Client: The target is a head-tail adaptor protein from Nitrobacteraceae. The site is mostly strands with a short loop, mixing polar groups with nonpolar patches. How can a nanobody cover those patches while making up for the water it strips from the polar groups?

Target sequence: MRAGDLDRTIRIERATTTPNELGVPHAAWALVATMRAQVLQFATDDREGERGHTTDQTITFRTRWIDGVDLSNRVVYQDQPFTIRQIKEIGRRVGLDIVCERVGP

Starting nanobody: QVQLQESGGGLVQPGGSLRLSCAASGFTLINYMDSWVRQAPGEGREWVSTINVINGEKYYADSVKGRFTIARDNVKNTLYLLMDSLKSDDTAVYYCARTDIVYDRVLYWGQGTQVTVSS

This is the structural model for those sequences.
Amino acid sequence: MRAGDLDRTIRIERATTTPNELGVPHAAWALVATMRAQVLQFATDDREGERGHTTDQTITFRTRWIDGVDLSNRVVYQDQPFTIRQIKEIGRRVGLDIVCERVGP
Amino acid sequence: QVQLQESGGGLVQPGGSLRLSCAASGFTLINYMDSWVRQAPGEGREWVSTINVINGEKYYADSVKGRFTIARDNVKNTLYLLMDSLKSDDTAVYYCARTDIVYDRVLYWGQGTQVTVSS
Repeated sequence: MRAGDLDRTIRIERATTTPNELGVPHAAWALVATMRAQVLQFATDDREGERGHTTDQTITFRTRWIDGVDLSNRVVYQDQPFTIRQIKEIGRRVGLDIVCERVGP
Repeated sequence: QVQLQESGGGLVQPGGSLRLSCAASGFTLINYMDSWVRQAPGEGREWVSTINVINGEKYYADSVKGRFTIARDNVKNTLYLLMDSLKSDDTAVYYCARTDIVYDRVLYWGQGTQVTVSS
């Protein structure tokens, strides 16, 4: 992984639980880290014909290694939240591939 | 698509018990919370209880603490509300709801099940 290939920026966030004025728990998201990342080619789901109403898009962000990232975090990229589906360690703490999904039109 | 279906409501005397179920079908979310929300006649919706699916944390409205227990069976993808020591104030239509935590919004609502606590 070359430093020059990390030409995008992502935010990794963690949920905290905050009750609203009625006591209802809501997720609030706090910054864990801002990371440089490479956007790898995403995969389309196997139901491509339904993309306009049930489309899943998988985007993998390749970044340097950081401790403490797991499936309970989210990635924010270009102000859009993404669900983390899988985290793959690259080498011995060299990097991470963070496989993310966003459902949308 | 996800569908939520409540069951287990009915007529019960004060001090009685019921167990509500909410079966979910369709798909899996990783980061979600499941909730029970109730609506009494002529009133707005009132939050009852929530469970965070990732860490298992459970939350209750003050009006039901110590009397209601929320639980989830991950294998059956089914949410439960065990209601004990029921009071007339618990009379309502009970809805289950699933919130996508990543987007912080309720994505799915059930159709509701009626609970009536009456002598």

Consultant: All structures and outcomes here are computed, with no binding measurements behind them. Numbering runs sequentially along each chain, not by an antibody scheme. At the start, the binder's framework Trp47 and CDR2 gather around target Pro25, CDR1 meets the loop at target Leu71 and Ser72, and the CDR3 backbone hydrogen-bonds to target Trp29 and Arg74.

Client: What does p.Asn52Trp do in CDR2, where the asparagine has no steady contact?

Consultant: It is predicted to strengthen binding and gives us the working design. Trp52 lies against target Ala15, Thr16 and Thr17, and binder Met33 now meets target Pro25. The large ring probably covers surface that asparagine cannot reach.

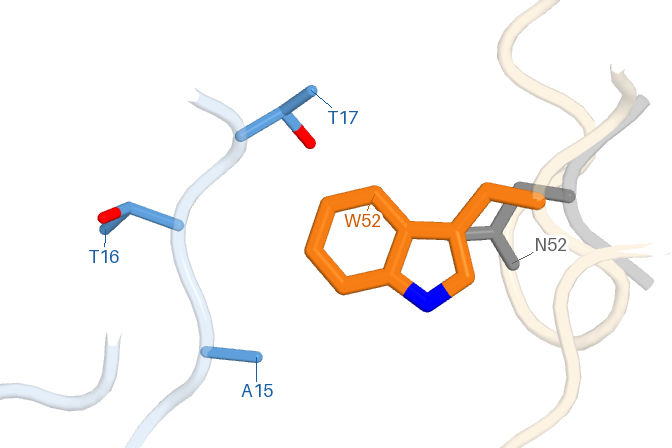
The p.Asn52Trp substitution, with the old side chain gray, the new one orange, and target Ala15, Thr16 and Thr17 blue. In every panel, a dashed line is a polar contact in that particular model; the discussion ignores those that don't recur across predictions.

Client: And p.Trp52Phe + p.Ile101Ala? Trp52 covers that strand, while Ile101 in CDR3 rests on target Ala27 and Trp29, bonding to the latter through its backbone.

Consultant: The calculation strongly disfavors the pair. No reliable bound arrangement emerges, so I can only suspect that shrinking both side chains removes too much packing.

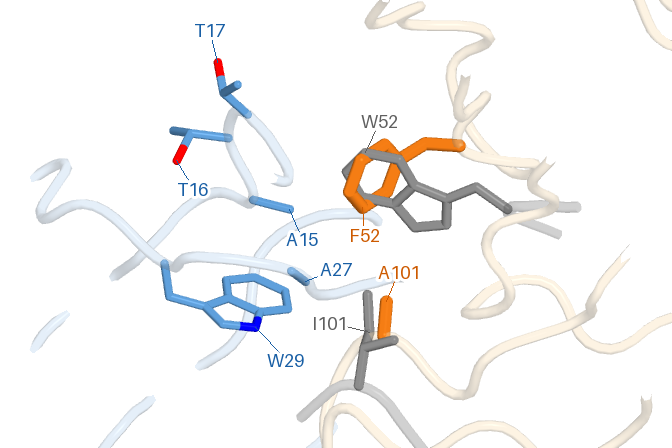
The p.Trp52Phe + p.Ile101Ala substitutions beside target Ala15, Thr17, Ala27 and Trp29.

Client: What about p.Ile101Ala alone, shortening the side chain on target Ala27 and Trp29?

Consultant: The modelled interface deteriorates, though less severely. Ala101 keeps the backbone bond but loses the packing, and binder Asn31 and Met33 lose contacts too. The comparison suggests that Phe52 adds to the damage in the pair.

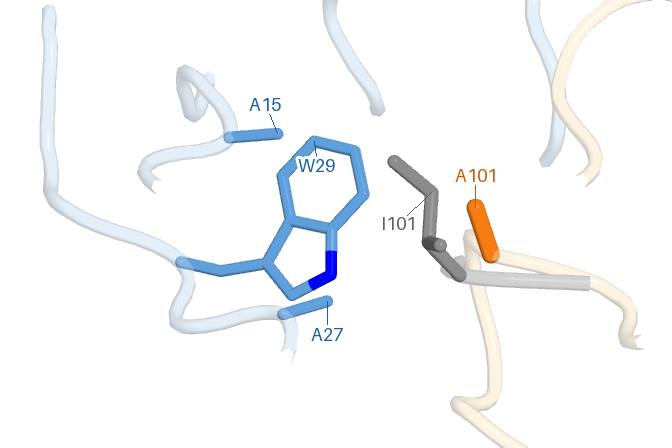
The p.Ile101Ala substitution near target Ala15, Ala27 and Trp29.

Client: Take p.Met33Tyr + p.Asp104Asn. Met33 in CDR1 touches target Pro25, and Asp104 in CDR3 hydrogen-bonds to target His26.

Consultant: This variant is favored by the calculation, and both substitutions are kept. Tyr33 packs against target Thr17 and His26, hydrogen-bonding to Thr17 and the Ala27 backbone. Asn104 retains the bond to target His26 and adds packing and its own bond to that backbone. A few contacts elsewhere disappear, but satisfying the strand's polar groups plausibly outweighs them. Neither substitution can take the credit alone.

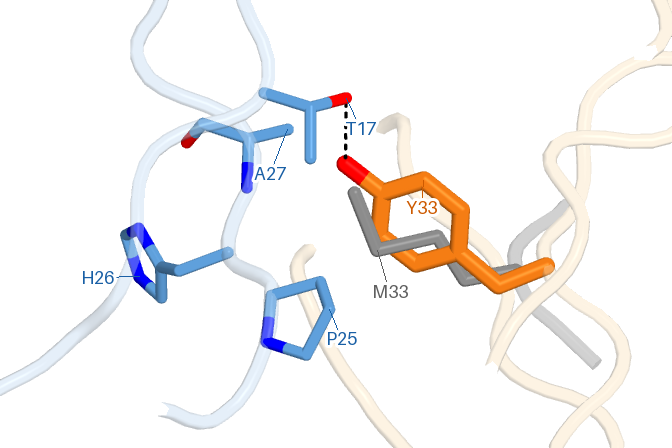
The p.Met33Tyr substitution among target Thr17, Pro25, His26 and Ala27.

Client: How does p.Ile30Pro + p.Ile54Leu fare? Ile30 sits against target Leu71 and Arg85, and Ile54 against target Leu71 and Ser72.

Consultant: Predicted binding is about the same, so both isoleucines stay. Pro30 only grazes target Leu71, and Leu54 keeps just target Ser72. The lost packing seems to matter little.

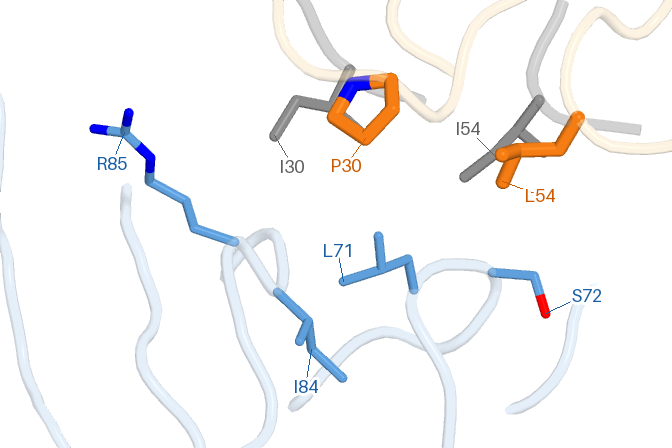
The p.Ile30Pro + p.Ile54Leu substitutions by target Leu71, Ser72 and Arg85.

Client: Consider p.Asn55Lys + p.Ile101Ala. Asn55 in CDR2 has no stable partner, and Ile101 still lies on target Ala27 and Trp29.

Consultant: The modelled interface improves, and both enter the working design. Lys55 brushes target Asp70 and Ser72, Ala101 keeps only its backbone bond, and binder Tyr33 gains packing against target Ala27, though binder Asn104 loses its bond to target His26. Since Ala101 alone is disfavored in the earlier background, attraction between lysine and Asp70 is a plausible cause, but the surroundings have changed too.

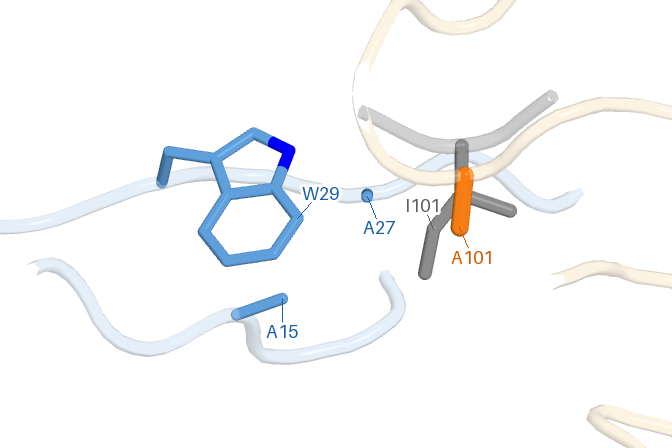
The p.Ile101Ala substitution with target Ala15, Ala27 and Trp29.

Client: What of p.Asn31Tyr + p.Ala101Phe? Asn31 in CDR1 touches target Ser72 and hydrogen-bonds to its backbone, while Ala101 has its backbone bond to target Trp29.

Consultant: Together they are predicted to weaken binding. Tyr31 shifts to target Thr83, Ile84 and Arg85, bonding to the Ile84 backbone, and Phe101 meets target Trp29 and Ser72. These new contacts may not repay the loss of asparagine's hold on the loop, although either ring could be responsible.

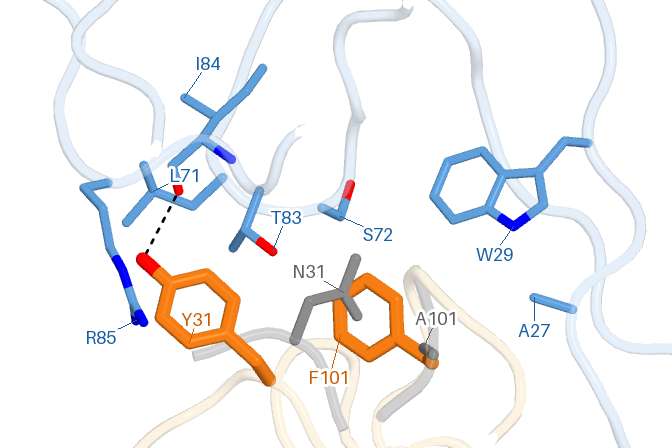
The p.Asn31Tyr + p.Ala101Phe substitutions amid target Trp29, Ser72, Thr83, Ile84 and Arg85.

Client: And p.Asn31Ile by itself, replacing that same partner of target Ser72?

Consultant: The modelled interface deteriorates sharply. Ile31 leans on target Trp29 and Ser72, but its side chain cannot hydrogen-bond. The loop backbone apparently needs a compact polar partner.

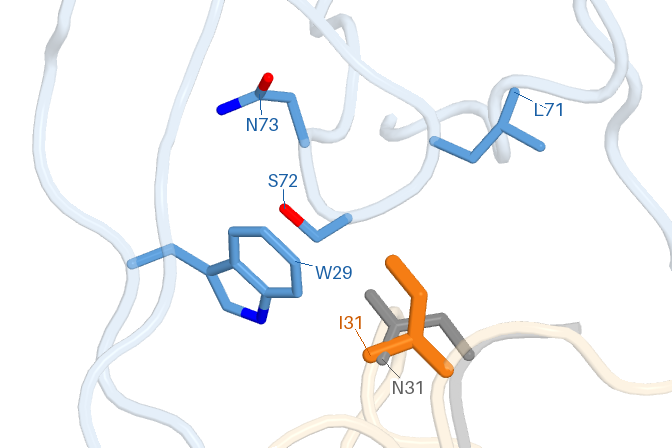
The p.Asn31Ile substitution near target Trp29, Leu71, Ser72 and Asn73.

Client: What happens with p.Trp52Phe + p.Ile54Leu? Trp52 now rests on target Ala15, and Ile54 on target Leu71 and Ser72.

Consultant: The calculation disfavors it. Phe52 scarcely reaches target Thr17, and Leu54 lets go of target Leu71. Leu54 is tolerated alongside Pro30, so the smaller ring is the likelier cause.

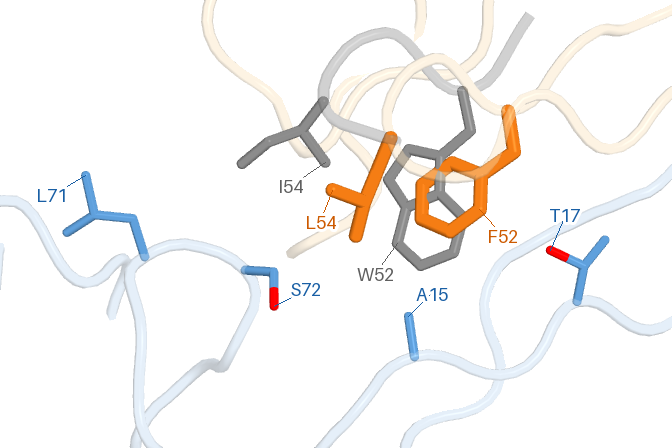
The p.Trp52Phe + p.Ile54Leu substitutions with target Ala15, Thr17, Leu71 and Ser72.

Client: How about p.Tyr33Leu + p.Val53Ala? Tyr33 spans target Thr17, His26 and Ala27, while Val53 has no lasting contact.

Consultant: Binding is predicted to weaken. Leu33 touches only target His26, and Ala53 also finds no partner. Losing tyrosine's reach and hydrogen bonds is the probable cost, though an effect of Ala53 on CDR2 shape remains possible.

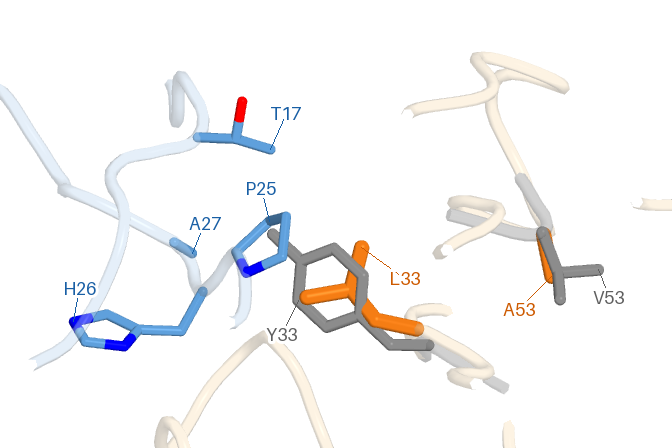
The p.Tyr33Leu + p.Val53Ala substitutions with target Thr17, Pro25, His26 and Ala27.

Client: Then p.Tyr33Asp + p.Arg105Glu? Tyr33 has those same partners, and Arg105 in CDR3 just grazes target Val103.

Consultant: This variant is heavily disfavored by the calculation. It cannot be placed on the target with confidence, so contacts offer no explanation. Swapping a ring for a short carboxylate may be costly, as may the overall shift toward negative charge.

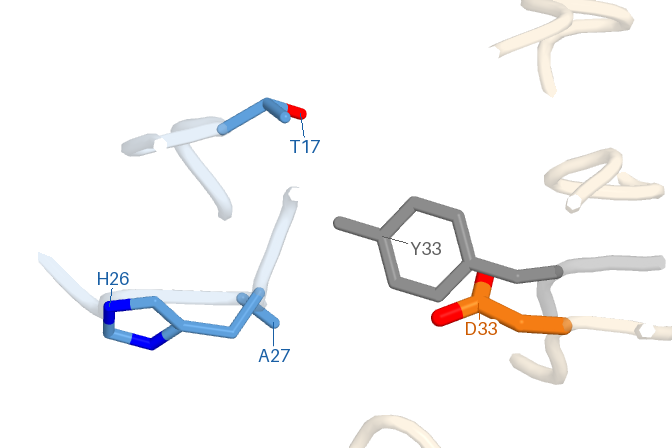
The p.Tyr33Asp substitution beside target Thr17, His26 and Ala27.

Client: What does p.Val102Thr do? This CDR3 valine lies against target Arg74 and Thr83, with a backbone bond to the arginine.

Consultant: The prediction is essentially unchanged, and valine stays. Thr102 keeps the contacts with target Arg74, touches target Pro81 and hydrogen-bonds to target Thr83. The new bond may merely repay the cost of taking the hydroxyl out of water.

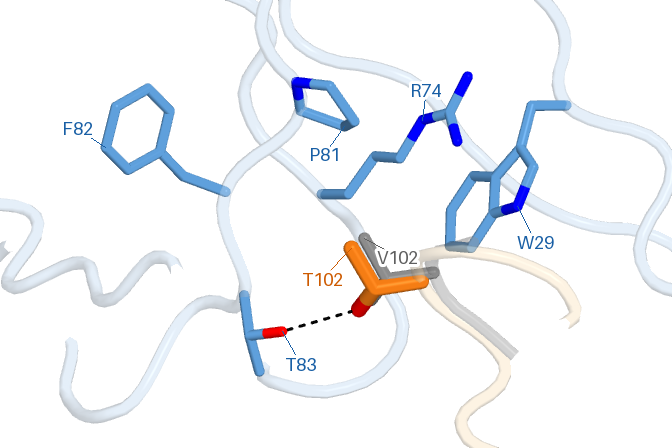
The p.Val102Thr substitution among target Arg74, Pro81 and Thr83.

Client: And p.Lys55Asn + p.Val102Thr, changing that valine along with the lysine that skims target Asp70 and Ser72?

Consultant: That is predicted to weaken binding greatly. Asn55 only brushes target Ser72, Thr102 makes the same hydrogen bonds as before, and binder Trp47 and Tyr59 lose packing on target Val24 and Pro25, respectively. Because Thr102 alone is neutral, this points to Lys55, whose charge could attract target Asp70 without close contact.

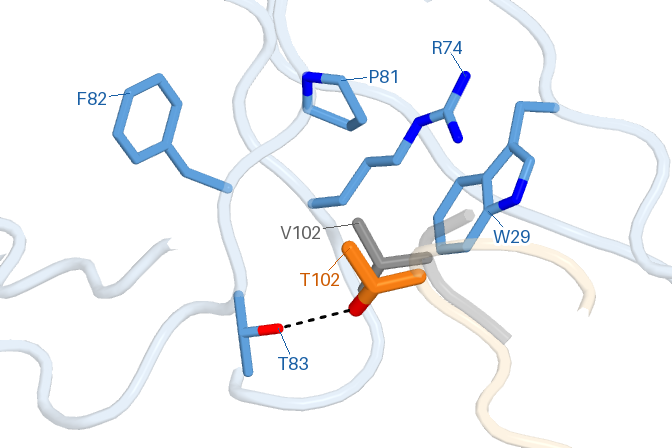
The p.Val102Thr substitution with target Trp29, Arg74, Pro81 and Thr83.

Client: Consider p.Tyr103Thr + p.Arg105Tyr. Tyr103 covers target Pro81 and bonds to its backbone, while Arg105 lightly touches target Val103.

Consultant: The calculation shows no clear preference, so the working design stands. Thr103 hardly reaches target Pro81 and Tyr105 has no steady partner. Binder Val102 gains contact with that proline, perhaps compensating.

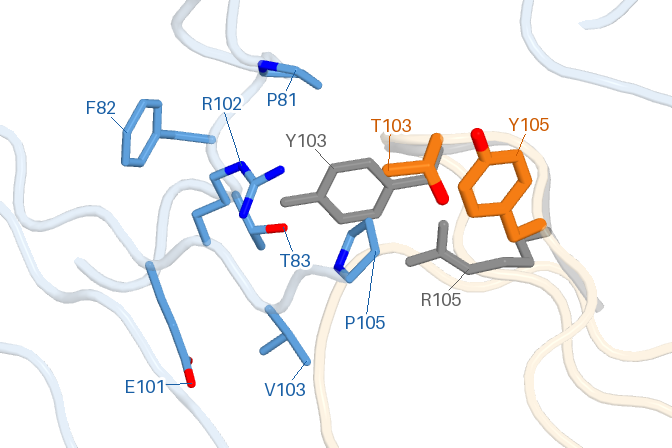
The p.Tyr103Thr + p.Arg105Tyr substitutions near target Pro81, Thr83 and Val103.

Client: What about p.Asn104Leu? The asparagine sits against target His26 and Ala27, bonding to the latter's backbone.

Consultant: The modelled interface deteriorates badly. Leu104 keeps only packing with target Ala27, and binder Tyr33 loses its hold on target His26 and Ala27. The amide seems both to satisfy the strand and to support the nearby tyrosine.

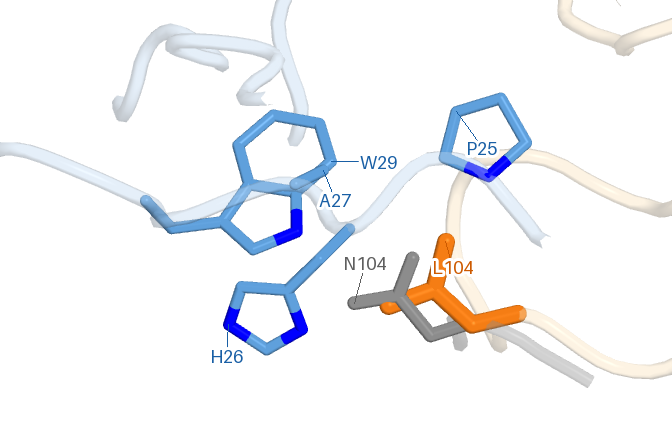
The p.Asn104Leu substitution by target Pro25, His26, Ala27 and Trp29.

Client: How does p.Tyr33Met + p.Thr50Lys fare? Tyr33 bridges target Thr17 and Ala27, and Thr50 in CDR2 rests on target Pro25.

Consultant: It is disfavored by the calculation. Met33 touches target Ala27 without tyrosine's hydrogen bonds, Lys50 trades packing for a bond to the target Pro25 backbone, and binder Trp47 loses target Gly23. Either the missing ring or the long lysine could explain it.

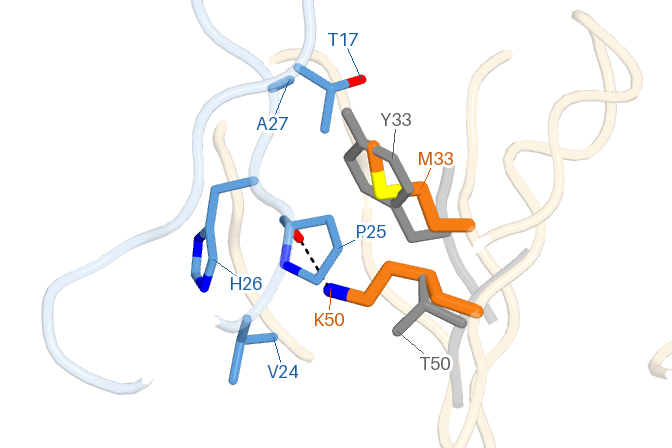
The p.Tyr33Met + p.Thr50Lys substitutions beside target Thr17, Pro25 and Ala27.

Client: And p.Ile54His + p.Val102Glu? Ile54 contacts target Leu71 and Ser72, and Val102 contacts target Arg74 and Thr83.

Consultant: The pair is predicted to weaken binding severely. There is no trustworthy complex to inspect. Glutamate might seem a partner for target Arg74, but either substitution may put too much polarity into a snug spot.

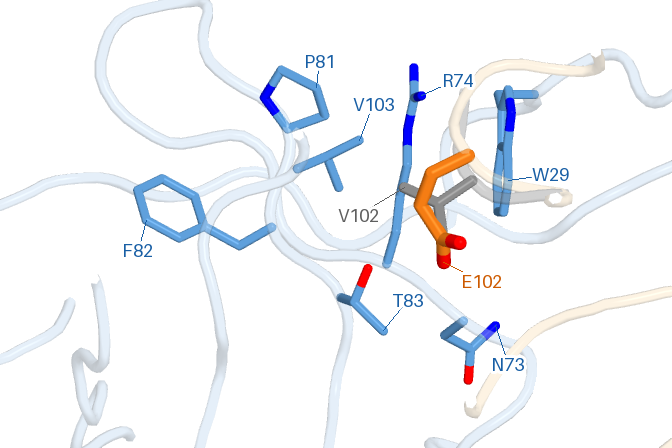
The p.Val102Glu substitution near target Arg74, Pro81 and Thr83.

Client: What follows from p.Ile30Phe + p.Thr50Arg? Ile30 meets target Leu71 and Arg85, and Thr50 meets target Pro25.

Consultant: The calculation disfavors this by a wide margin. Phe30 keeps only target Arg85, and Arg50, like lysine, exchanges packing for a bond to the target Pro25 backbone. A long, charged side chain may fit poorly there, but neither variant isolates position 50.

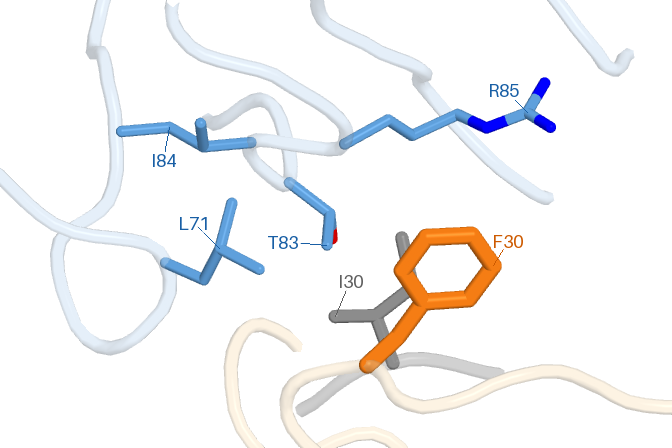
The p.Ile30Phe substitution with target Leu71, Thr83, Ile84 and Arg85.

Client: Which design comes out best overall?

Consultant: The one carrying p.Met33Tyr + p.Asn52Trp + p.Asn55Lys + p.Ile101Ala + p.Asp104Asn. It is strongly favored over the start by the calculation, and its interface is modelled with confidence.

Its sequence: QVQLQESGGGLVQPGGSLRLSCAASGFTLINYYDSWVRQAPGEGREWVSTIWVIKGEKYYADSVKGRFTIARDNVKNTLYLLMDSLKSDDTAVYYCARTDAVYNRVLYWGQGTQVTVSS

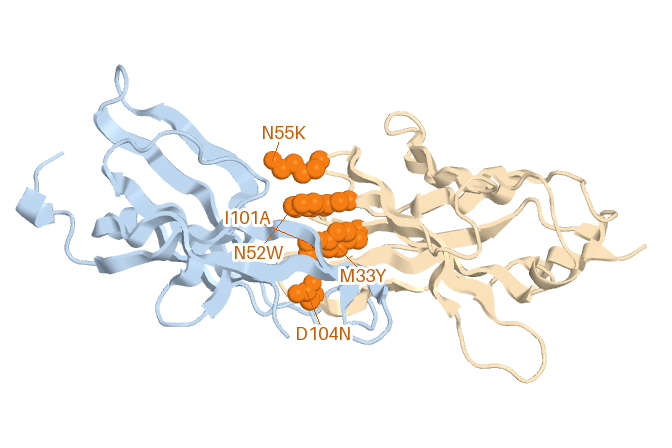
The whole final complex, with the target pale blue, the binder pale orange, and side chains that differ from the start as orange spheres.

Client: So what does this target want from a binder?

Consultant: The predictions favor side chains that hydrogen-bond to its exposed backbone: binder Asn31 at target Ser72, and binder Tyr33 and Asn104 at target Ala27. They also favor a broad ring at binder position 52, over target Ala15, and lysine at 55, near target Asp70. Binder Trp47, Thr50 and Tyr59 surround target Pro25, though their individual worth is untested.

Binder positions 101 and 102 bond through their own backbones, with alanine sufficient at 101 in the final setting and valine or threonine acceptable at 102. Positions 30, 54, 103 and 105 tolerate some changes. The predictions argue against aliphatic replacements for Asn31 or Asn104 and against a smaller ring at 52. Less certainly, since these come only in pairs, they disfavor replacing Tyr33, long positive side chains at 50, and glutamate at 102.